# Fitting a nanobody to a bacterial DksA/TraR zinc finger protein

The surface covered by this nanobody was a helical patch on a bacterial DksA/TraR C4-type zinc finger protein, where leucines and a tyrosine lay among polar and charged side chains.

Target sequence: MAAMDKNKLVHFTKKLLTEYERVQKELGYLQTDIAELEGTSLVTEYEEKSSIEEQKDYILNFLTHDAAELKEIQLALQKTLDGTYGICERCGQTIEEDRLEAVPTGRYCKKCEEELEKEQR

Starting nanobody: EVQLVESGGGLVQPGGSLRLSCAASGSTSRPVTTAWYRQAPGKGRELVAGILPLGSLTYADSVKGRFTISRDNAKNTLYLQMNSLRPEDTAVYYCAFLYYDPEDGDVDYYWGQGTLVTVSS

The two are predicted to dock like this:
């Protein structure tokens, strides 16, 4: 059976779509920043190349984070469709609601998160 | 108010094909998520296939490789091409559209009345 009632599912779907829109907007701004920095690179032929590369690396790190976040949101939205939202991917138990409230894209319950952290050490 | 009308169901022999359509009327906006669900006699409703934001597709394991979901945005119509049909695919098929208003964060779900697909010798 599904882990949560329909009102709670609507609540988390709303949170996921709100976050999706925010991240998409941020991606658009970062792509604009890259384009502006490349135009600045043409103007700053008289400046050191390393300063431009540091700015590009900074923006690329944010792009990578945002792309990963979009993938997590898409997975969570998929789960709202197939009835598995809020179910731990590792053990199949219900994810605590307060964990989902804090991180709506959460994939694991508290216990399994602790186990995964140990495996990474 | 959005109204969804399914069509294309019917009686077909095992191994045959059907194409379902779901036409939406009454809205000028585009849904963020569209999906086909099915409900066999005596069973719960299950996801068959869905189109997520950015066009990502999801399919139930039982239909992968046999069914194809698609959407025509100009006609506001969702399709399900069903090939290699099996008796276990017999069900009432429902389309569902999810609309999201980013200004106030509202989500609205709409369902069709269903179209019967019977796969039998």
């Amino acid at each position: 059976m599904a882990a949560m009632d329909k009102n709670k599912l609507v609540h988390f779907t709303k949170k996921l779509l709100t976050e999706y829109e925010r991240v998409q907007k941020e991606l658009g701004y970062l792509q604009t920043d890259i384009a502006e920095l490349e135009g600045t690179s043409l103007v700053t032929e008289y400046e050191e190349k390393s300063s431009i590369e540091e700015q590009k690396d900074y923006i690329l790190n944010f792009l990578t984070h945002d792309a990963a976040e979009l993938k997590e949101i898409q997975l969570a939205l998929q789960k709202t469709l197939d009835g598995t939202y809020g179910i731990c991917e590792r053990c199949g138990q219900t994810i605590e609601e307060d964990r989902l409230e804090a991180v709506p894209t959460g994939r694991y319950c508290k216990k399994c998160e602790e186990e995964l952290e140990k495996e990474q050490r | 108010e959005v109204q969804l009308v399914e069509s294309g169901g019917g009686l077909v022999q095992p191994g045959g094909s059907l194409r379902l359509s779901c036409a939406a009327s009454g809205s000028t906006s585009r849904p963020v998520t569209t999906a086909w669900y099915r409900q066999a006699p005596g069973k719960g409703r299950e996801l068959v296939a869905g189109i997520l934001p950015l066009g990502s597709l999801t399919y139930a394991d039982s239909v992968k490789g046999r069914f194809t979901i698609s959407r025509d945005n100009a006609k506001n119509t969702l399709y399900l091409q069903m090939n290699s049909l099996r008796p276990e695919d017999t069900a009432v098929y429902y389309c569902a559209f999810l609309y999201y208003d980013p200004e106030d964060g509202d989500v609205d779900y709409y369902w069709g009345q269903g179209t019967l697909v019977t796969v039998s010798s």

Numbering is sequential along each chain, not by an antibody scheme. Initially, the nanobody's CDR3 loop covered target residues from T13 to E21, CDR2 met Y20 and the stretch from Q74 to L81, and CDR1 and the framework converged on L81. All structures and binding effects here were computed and would need experiments to confirm them.

1. The first round tried Y100F in CDR3, and predicted binding was stronger. Tyrosine had rested against target L17 and hydrogen-bonded to T18. Phenylalanine gave up that bond but lay against L17, T18 and E21, while binder L52 gained contact with target Q74. The ring may have settled better without its hydroxyl. This design became the current lead.

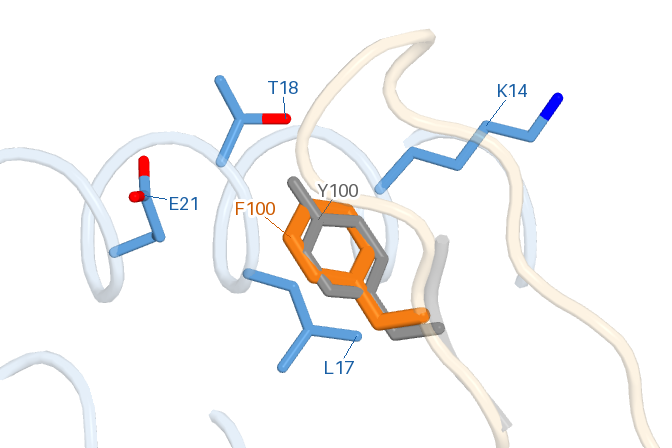
Y100F beside target K14, L17, T18 and E21, with the old side chain gray, the new one orange and target residues blue. These views use one predicted model apiece and draw its polar contacts as dashes; the text goes by what most predictions agree on, which may be fewer bonds.

2. Y109W, also in CDR3, left predicted binding about the same. The tyrosine's hydrogen bond to target T13 gave way to tryptophan packing against L81, apparently an even trade. The current lead kept Y109.

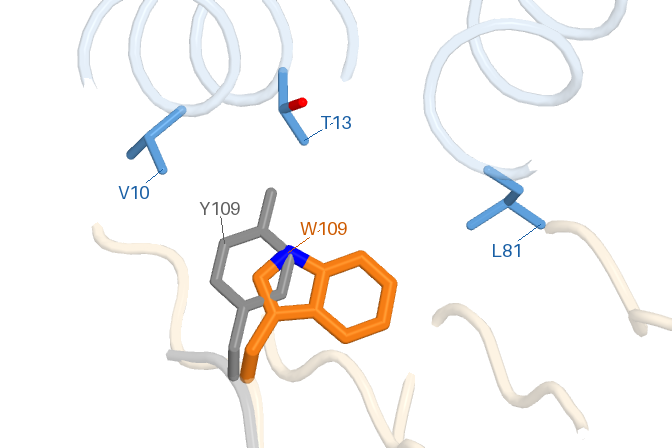
Y109W with target V10, T13 and L81.

3. With T58K in CDR2, the modelled interaction got weaker. Lysine still touched target Q78 and formed a salt bridge with D82, but threonine's hydrogen bond to Q78 disappeared. Elsewhere, binder Y109 gained target V10 and binder L52 lost Q74. Surface salt bridges often barely repay the cost of shedding water, which may have applied here. T58 stayed.

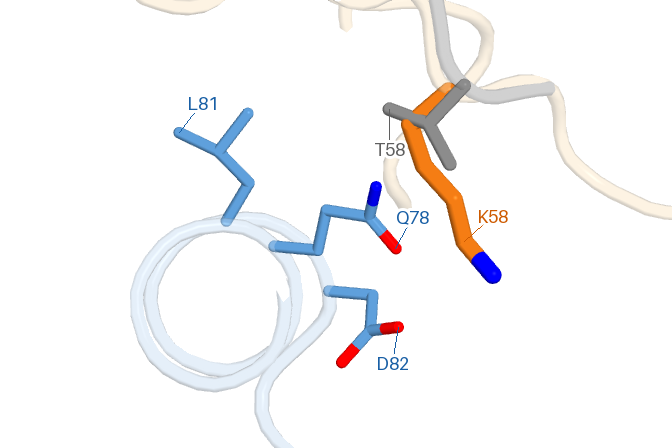
T58K with target Q78, L81 and D82.

4. The CDR2 mutation L54G was computed to be favorable. Leucine had leaned on target Y20 and Q24, whereas glycine hydrogen-bonded to Y20 through its backbone. Removing the side chain plausibly let the loop approach Y20 more comfortably, even though binder L52 lost its packing against target Q74 and S56 its hydrogen bond there. G54 was carried forward.

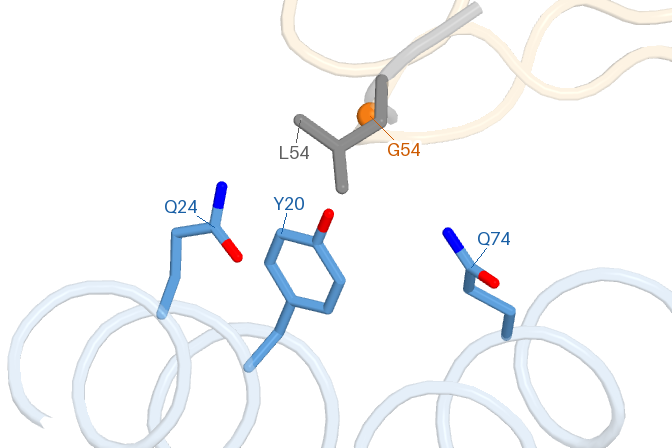
L54G with target Y20, Q24 and Q74.

5. P102E in CDR3 made little difference to the modelled interaction. Like proline, glutamate lay against target E21. It added a salt bridge with K25 but also brought its negative charge near that of E21, so attraction and repulsion may have cancelled. The mutation was dropped.

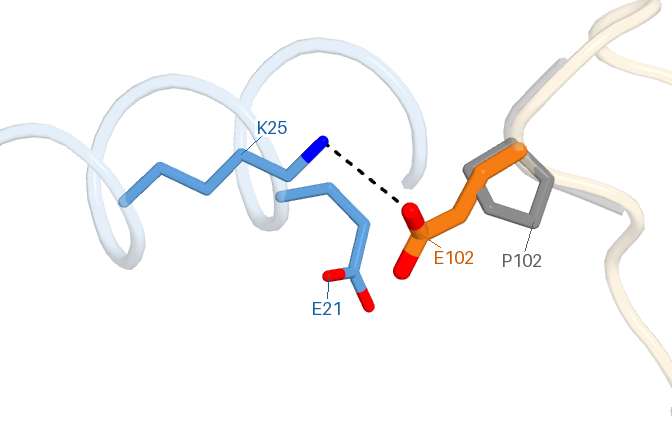
P102E with target E21 and K25.

6. The combination V32A/T33I/S56R was predicted to bind more tightly and became the current lead. In CDR1, alanine at 32 nearly let go of target L17, while isoleucine at 33 offered L81 a more hydrophobic partner than threonine had. In CDR2, arginine lay against target Q74, which serine had only grazed. This round could not separate their contributions.

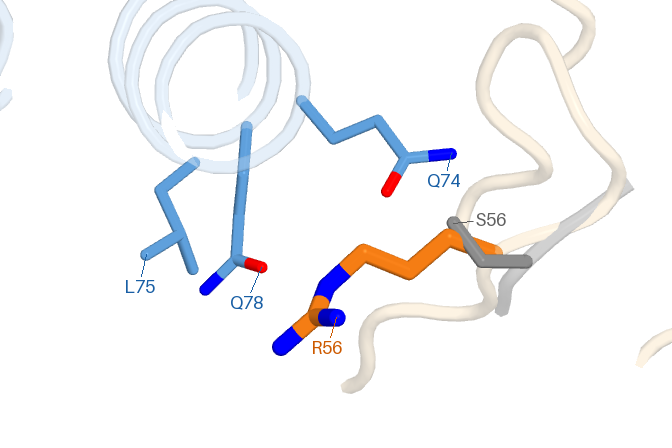
S56R with target Q74, L75 and Q78.

7. After I33W in CDR1, predicted binding was far weaker. Tryptophan contacted target L81 just as isoleucine had, and binder Y109 lost touch with V10. Those changes hardly explained so large a drop, though the bulky ring may have crowded the interface. I33 was retained.

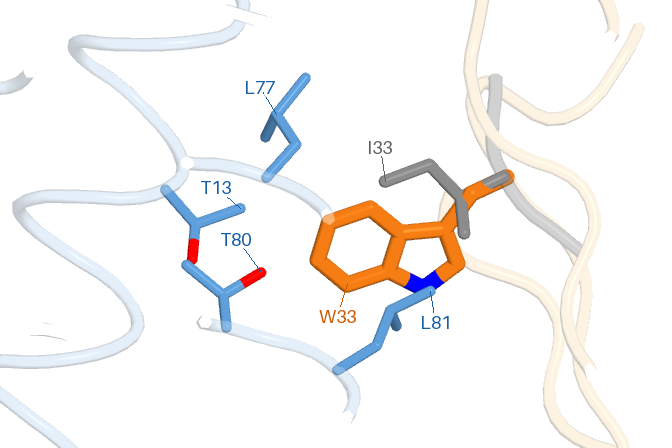
I33W with target T13, L77, T80 and L81.

8. R56M in CDR2 was computed to be roughly neutral. Methionine spread across target Q74, L75 and Q78, where arginine had met only Q74, but binder T58 lost its hydrogen bond to Q78. Wider contact brought no net benefit, and the positive charge appeared dispensable. The current lead kept R56.

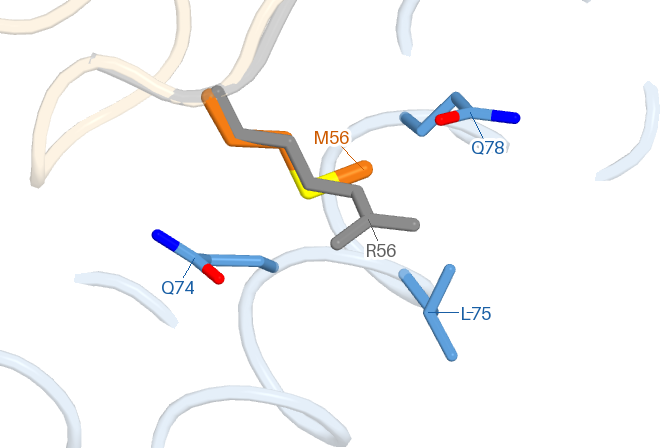
R56M with target Q74, L75 and Q78.

9. This round combined G54L/L98V/D104T, and the modelled interaction got weaker. Leucine at 54 replaced the backbone hydrogen bond to target Y20 with side-chain packing. In CDR3, position 98 lost its faint contact with target T13 and L17, position 104 had no lasting contact before or after, and Y109 gained a hydrogen bond to T13. Undoing round 4 was a plausible cause, though not isolated here. None of these mutations was kept.

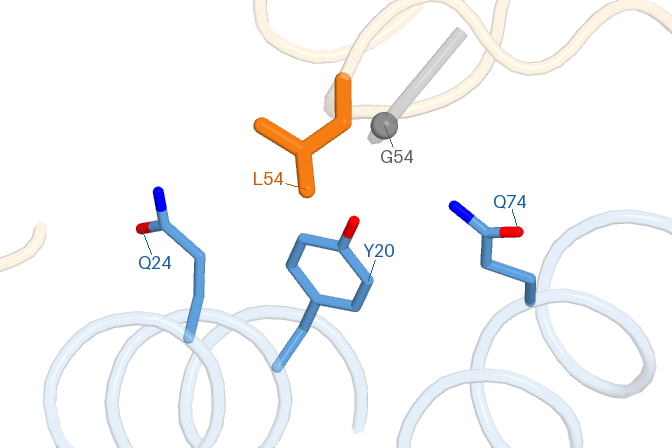
G54L with target Y20, Q24 and Q74.

10. I33Y/G54M/D106P was predicted to bind far more weakly and was discarded. In the current lead, I33 touched target L81, G54 hydrogen-bonded to Y20, and D106 in CDR3 formed a salt bridge with K14. The mutant could not be placed reliably on the target, so its contacts were unknown. An aromatic residue at 33 echoed round 7, but any of the three mutations could have contributed.

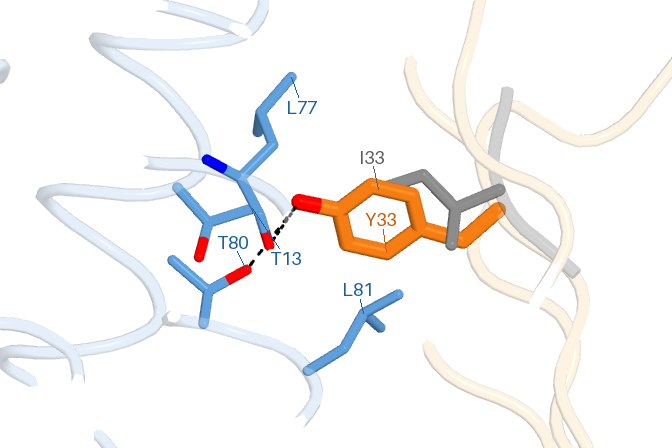
I33Y with target T13, L77, T80 and L81.

11. With F100Q in CDR3, predicted binding held about level. Glutamine kept the contact with target L17 and exchanged the ring's packing against T18 and E21 for a hydrogen bond to T18. Binder A32 and I33 picked up L17, while Y109 lost V10. An aromatic ring thus seemed optional here, although F100 remained in the current lead.

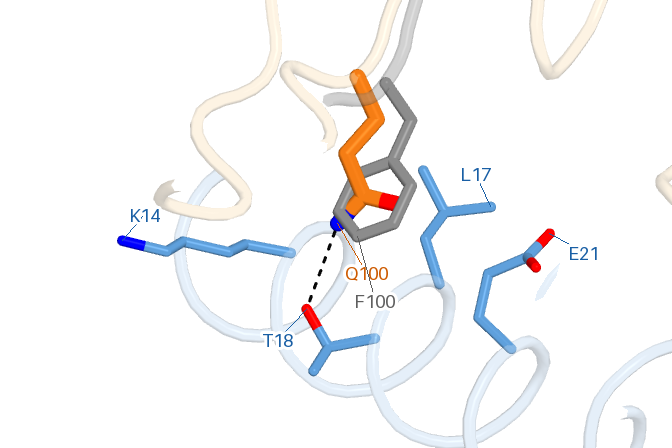
F100Q with target K14, L17, T18 and E21.

12. G54L on its own was computed to be unfavorable. Leucine again rested on target Y20 and Q24, at the expense of the backbone hydrogen bond to Y20. This mirrored round 4 and suggested that a close backbone approach was worth more here than added hydrophobic surface. Glycine stayed.

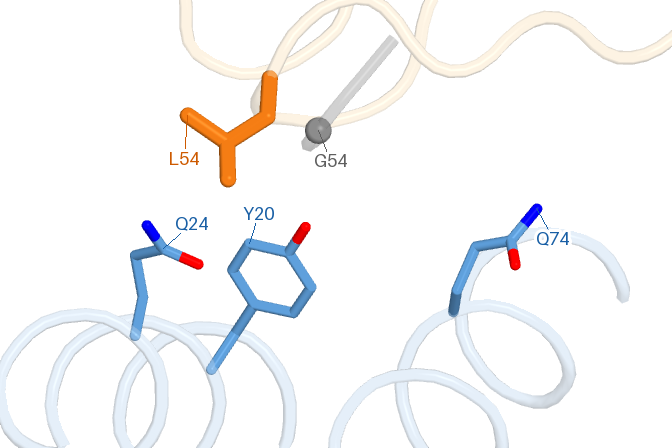
G54L beside target Y20, Q24 and Q74.

13. T58A in CDR2 left the modelled interaction essentially unchanged and was not adopted. Alanine still touched target Q78 but lacked the hydroxyl to bond with it. Since that bond seemed expendable, the setback in round 3 more likely came from lysine's length or charge.

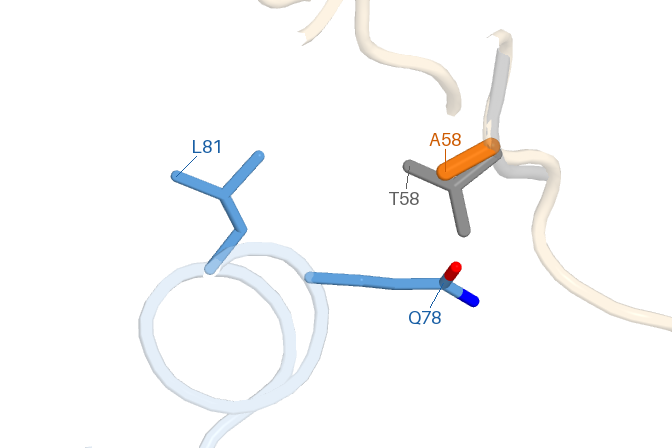
T58A with target Q78 and L81.

14. For R30P/G54L/V107L, predicted binding was weaker. Position 30 in CDR1 made no persistent contact either way, and L54 again traded the backbone bond for packing against target Y20 and Q24. In CDR3, leucine at 107 reached target T13 as well as K14, while D106 lost its salt bridge to K14. Given round 12, G54L could have sufficed to explain the decline. The current lead stood.

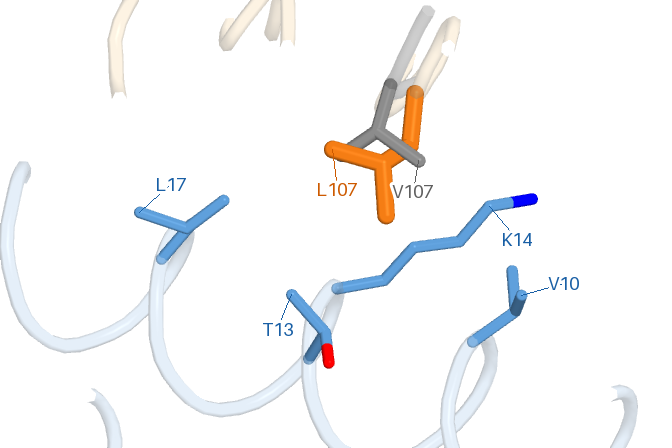
V107L with target V10, T13, K14 and L17.

15. V107A in CDR3 was predicted to bind about as tightly as the current lead. The smaller side chain still met target K14, although binder D106 lost its salt bridge to that lysine. Neither valine's extra bulk nor the charge pair appeared essential. V107 was left in place.

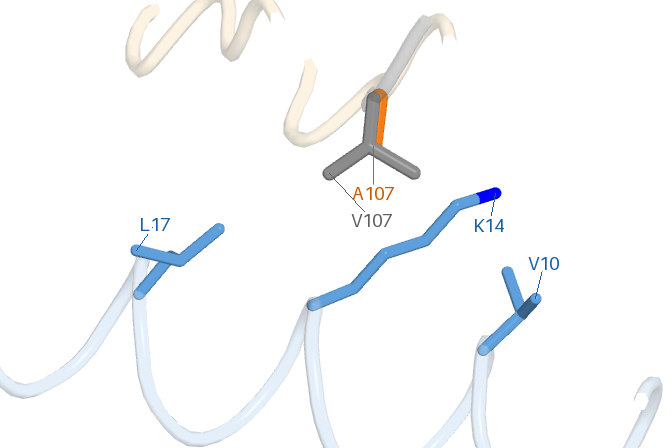
V107A with target V10, K14 and L17.

16. With P53L in CDR2, the modelled interaction got weaker. Proline had nestled against target Y20 and L77. Leucine kept Y20 and the backbone hydrogen bond to Q74 but swapped L77 for L17, and neighboring binder G54 lost its bond to Y20. Proline's rigid ring may have held the loop in a suitable shape, and it was retained.

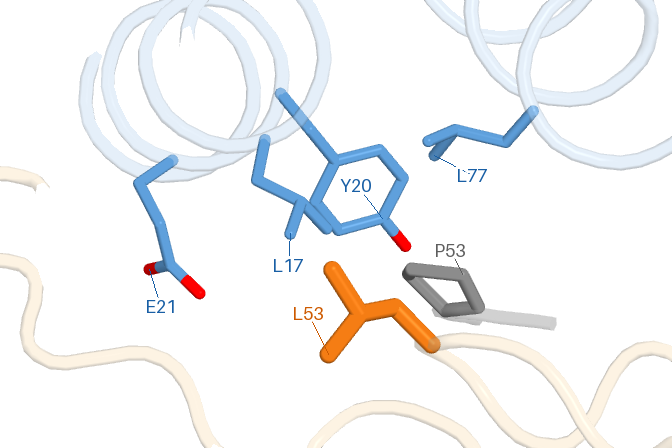
P53L with target L17, Y20, E21 and L77.

The best design overall came from round 6 and carried V32A/T33I/L54G/S56R/Y100F. Its predicted binding was far stronger than that of the starting nanobody, and its interface was modelled with confidence.

Final nanobody: EVQLVESGGGLVQPGGSLRLSCAASGSTSRPAITAWYRQAPGKGRELVAGILPGGRLTYADSVKGRFTISRDNAKNTLYLQMNSLRPEDTAVYYCAFLYFDPEDGDVDYYWGQGTLVTVSS

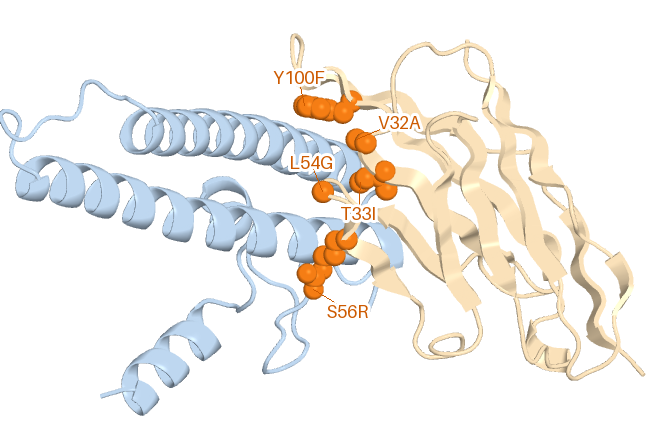
The whole final complex, with the target pale blue, the binder pale orange and side chains that differ from the start as orange spheres.

The predictions favored a binder that surrounded target L81 with aliphatic side chains at I33, L47 and L52, while framework Y37 hydrogen-bonded to its backbone. Near target Y20, they favored a compact CDR2, with proline at 53 against Y20 and L77 and glycine at 54 offering its backbone. Over target L17 and T18, phenylalanine at binder position 100 outperformed tyrosine, and glutamine did about as well as phenylalanine.

Other binder positions were more forgiving, accepting arginine or methionine at 56, threonine or alanine at 58, and valine or alanine at 107. The predictions argued against tryptophan and possibly other aromatics at 33, leucine at 53 or 54, and lysine at 58. New salt bridges to target K25 or D82 brought no computed gain, suggesting that this surface rewarded a close fit more than added charge.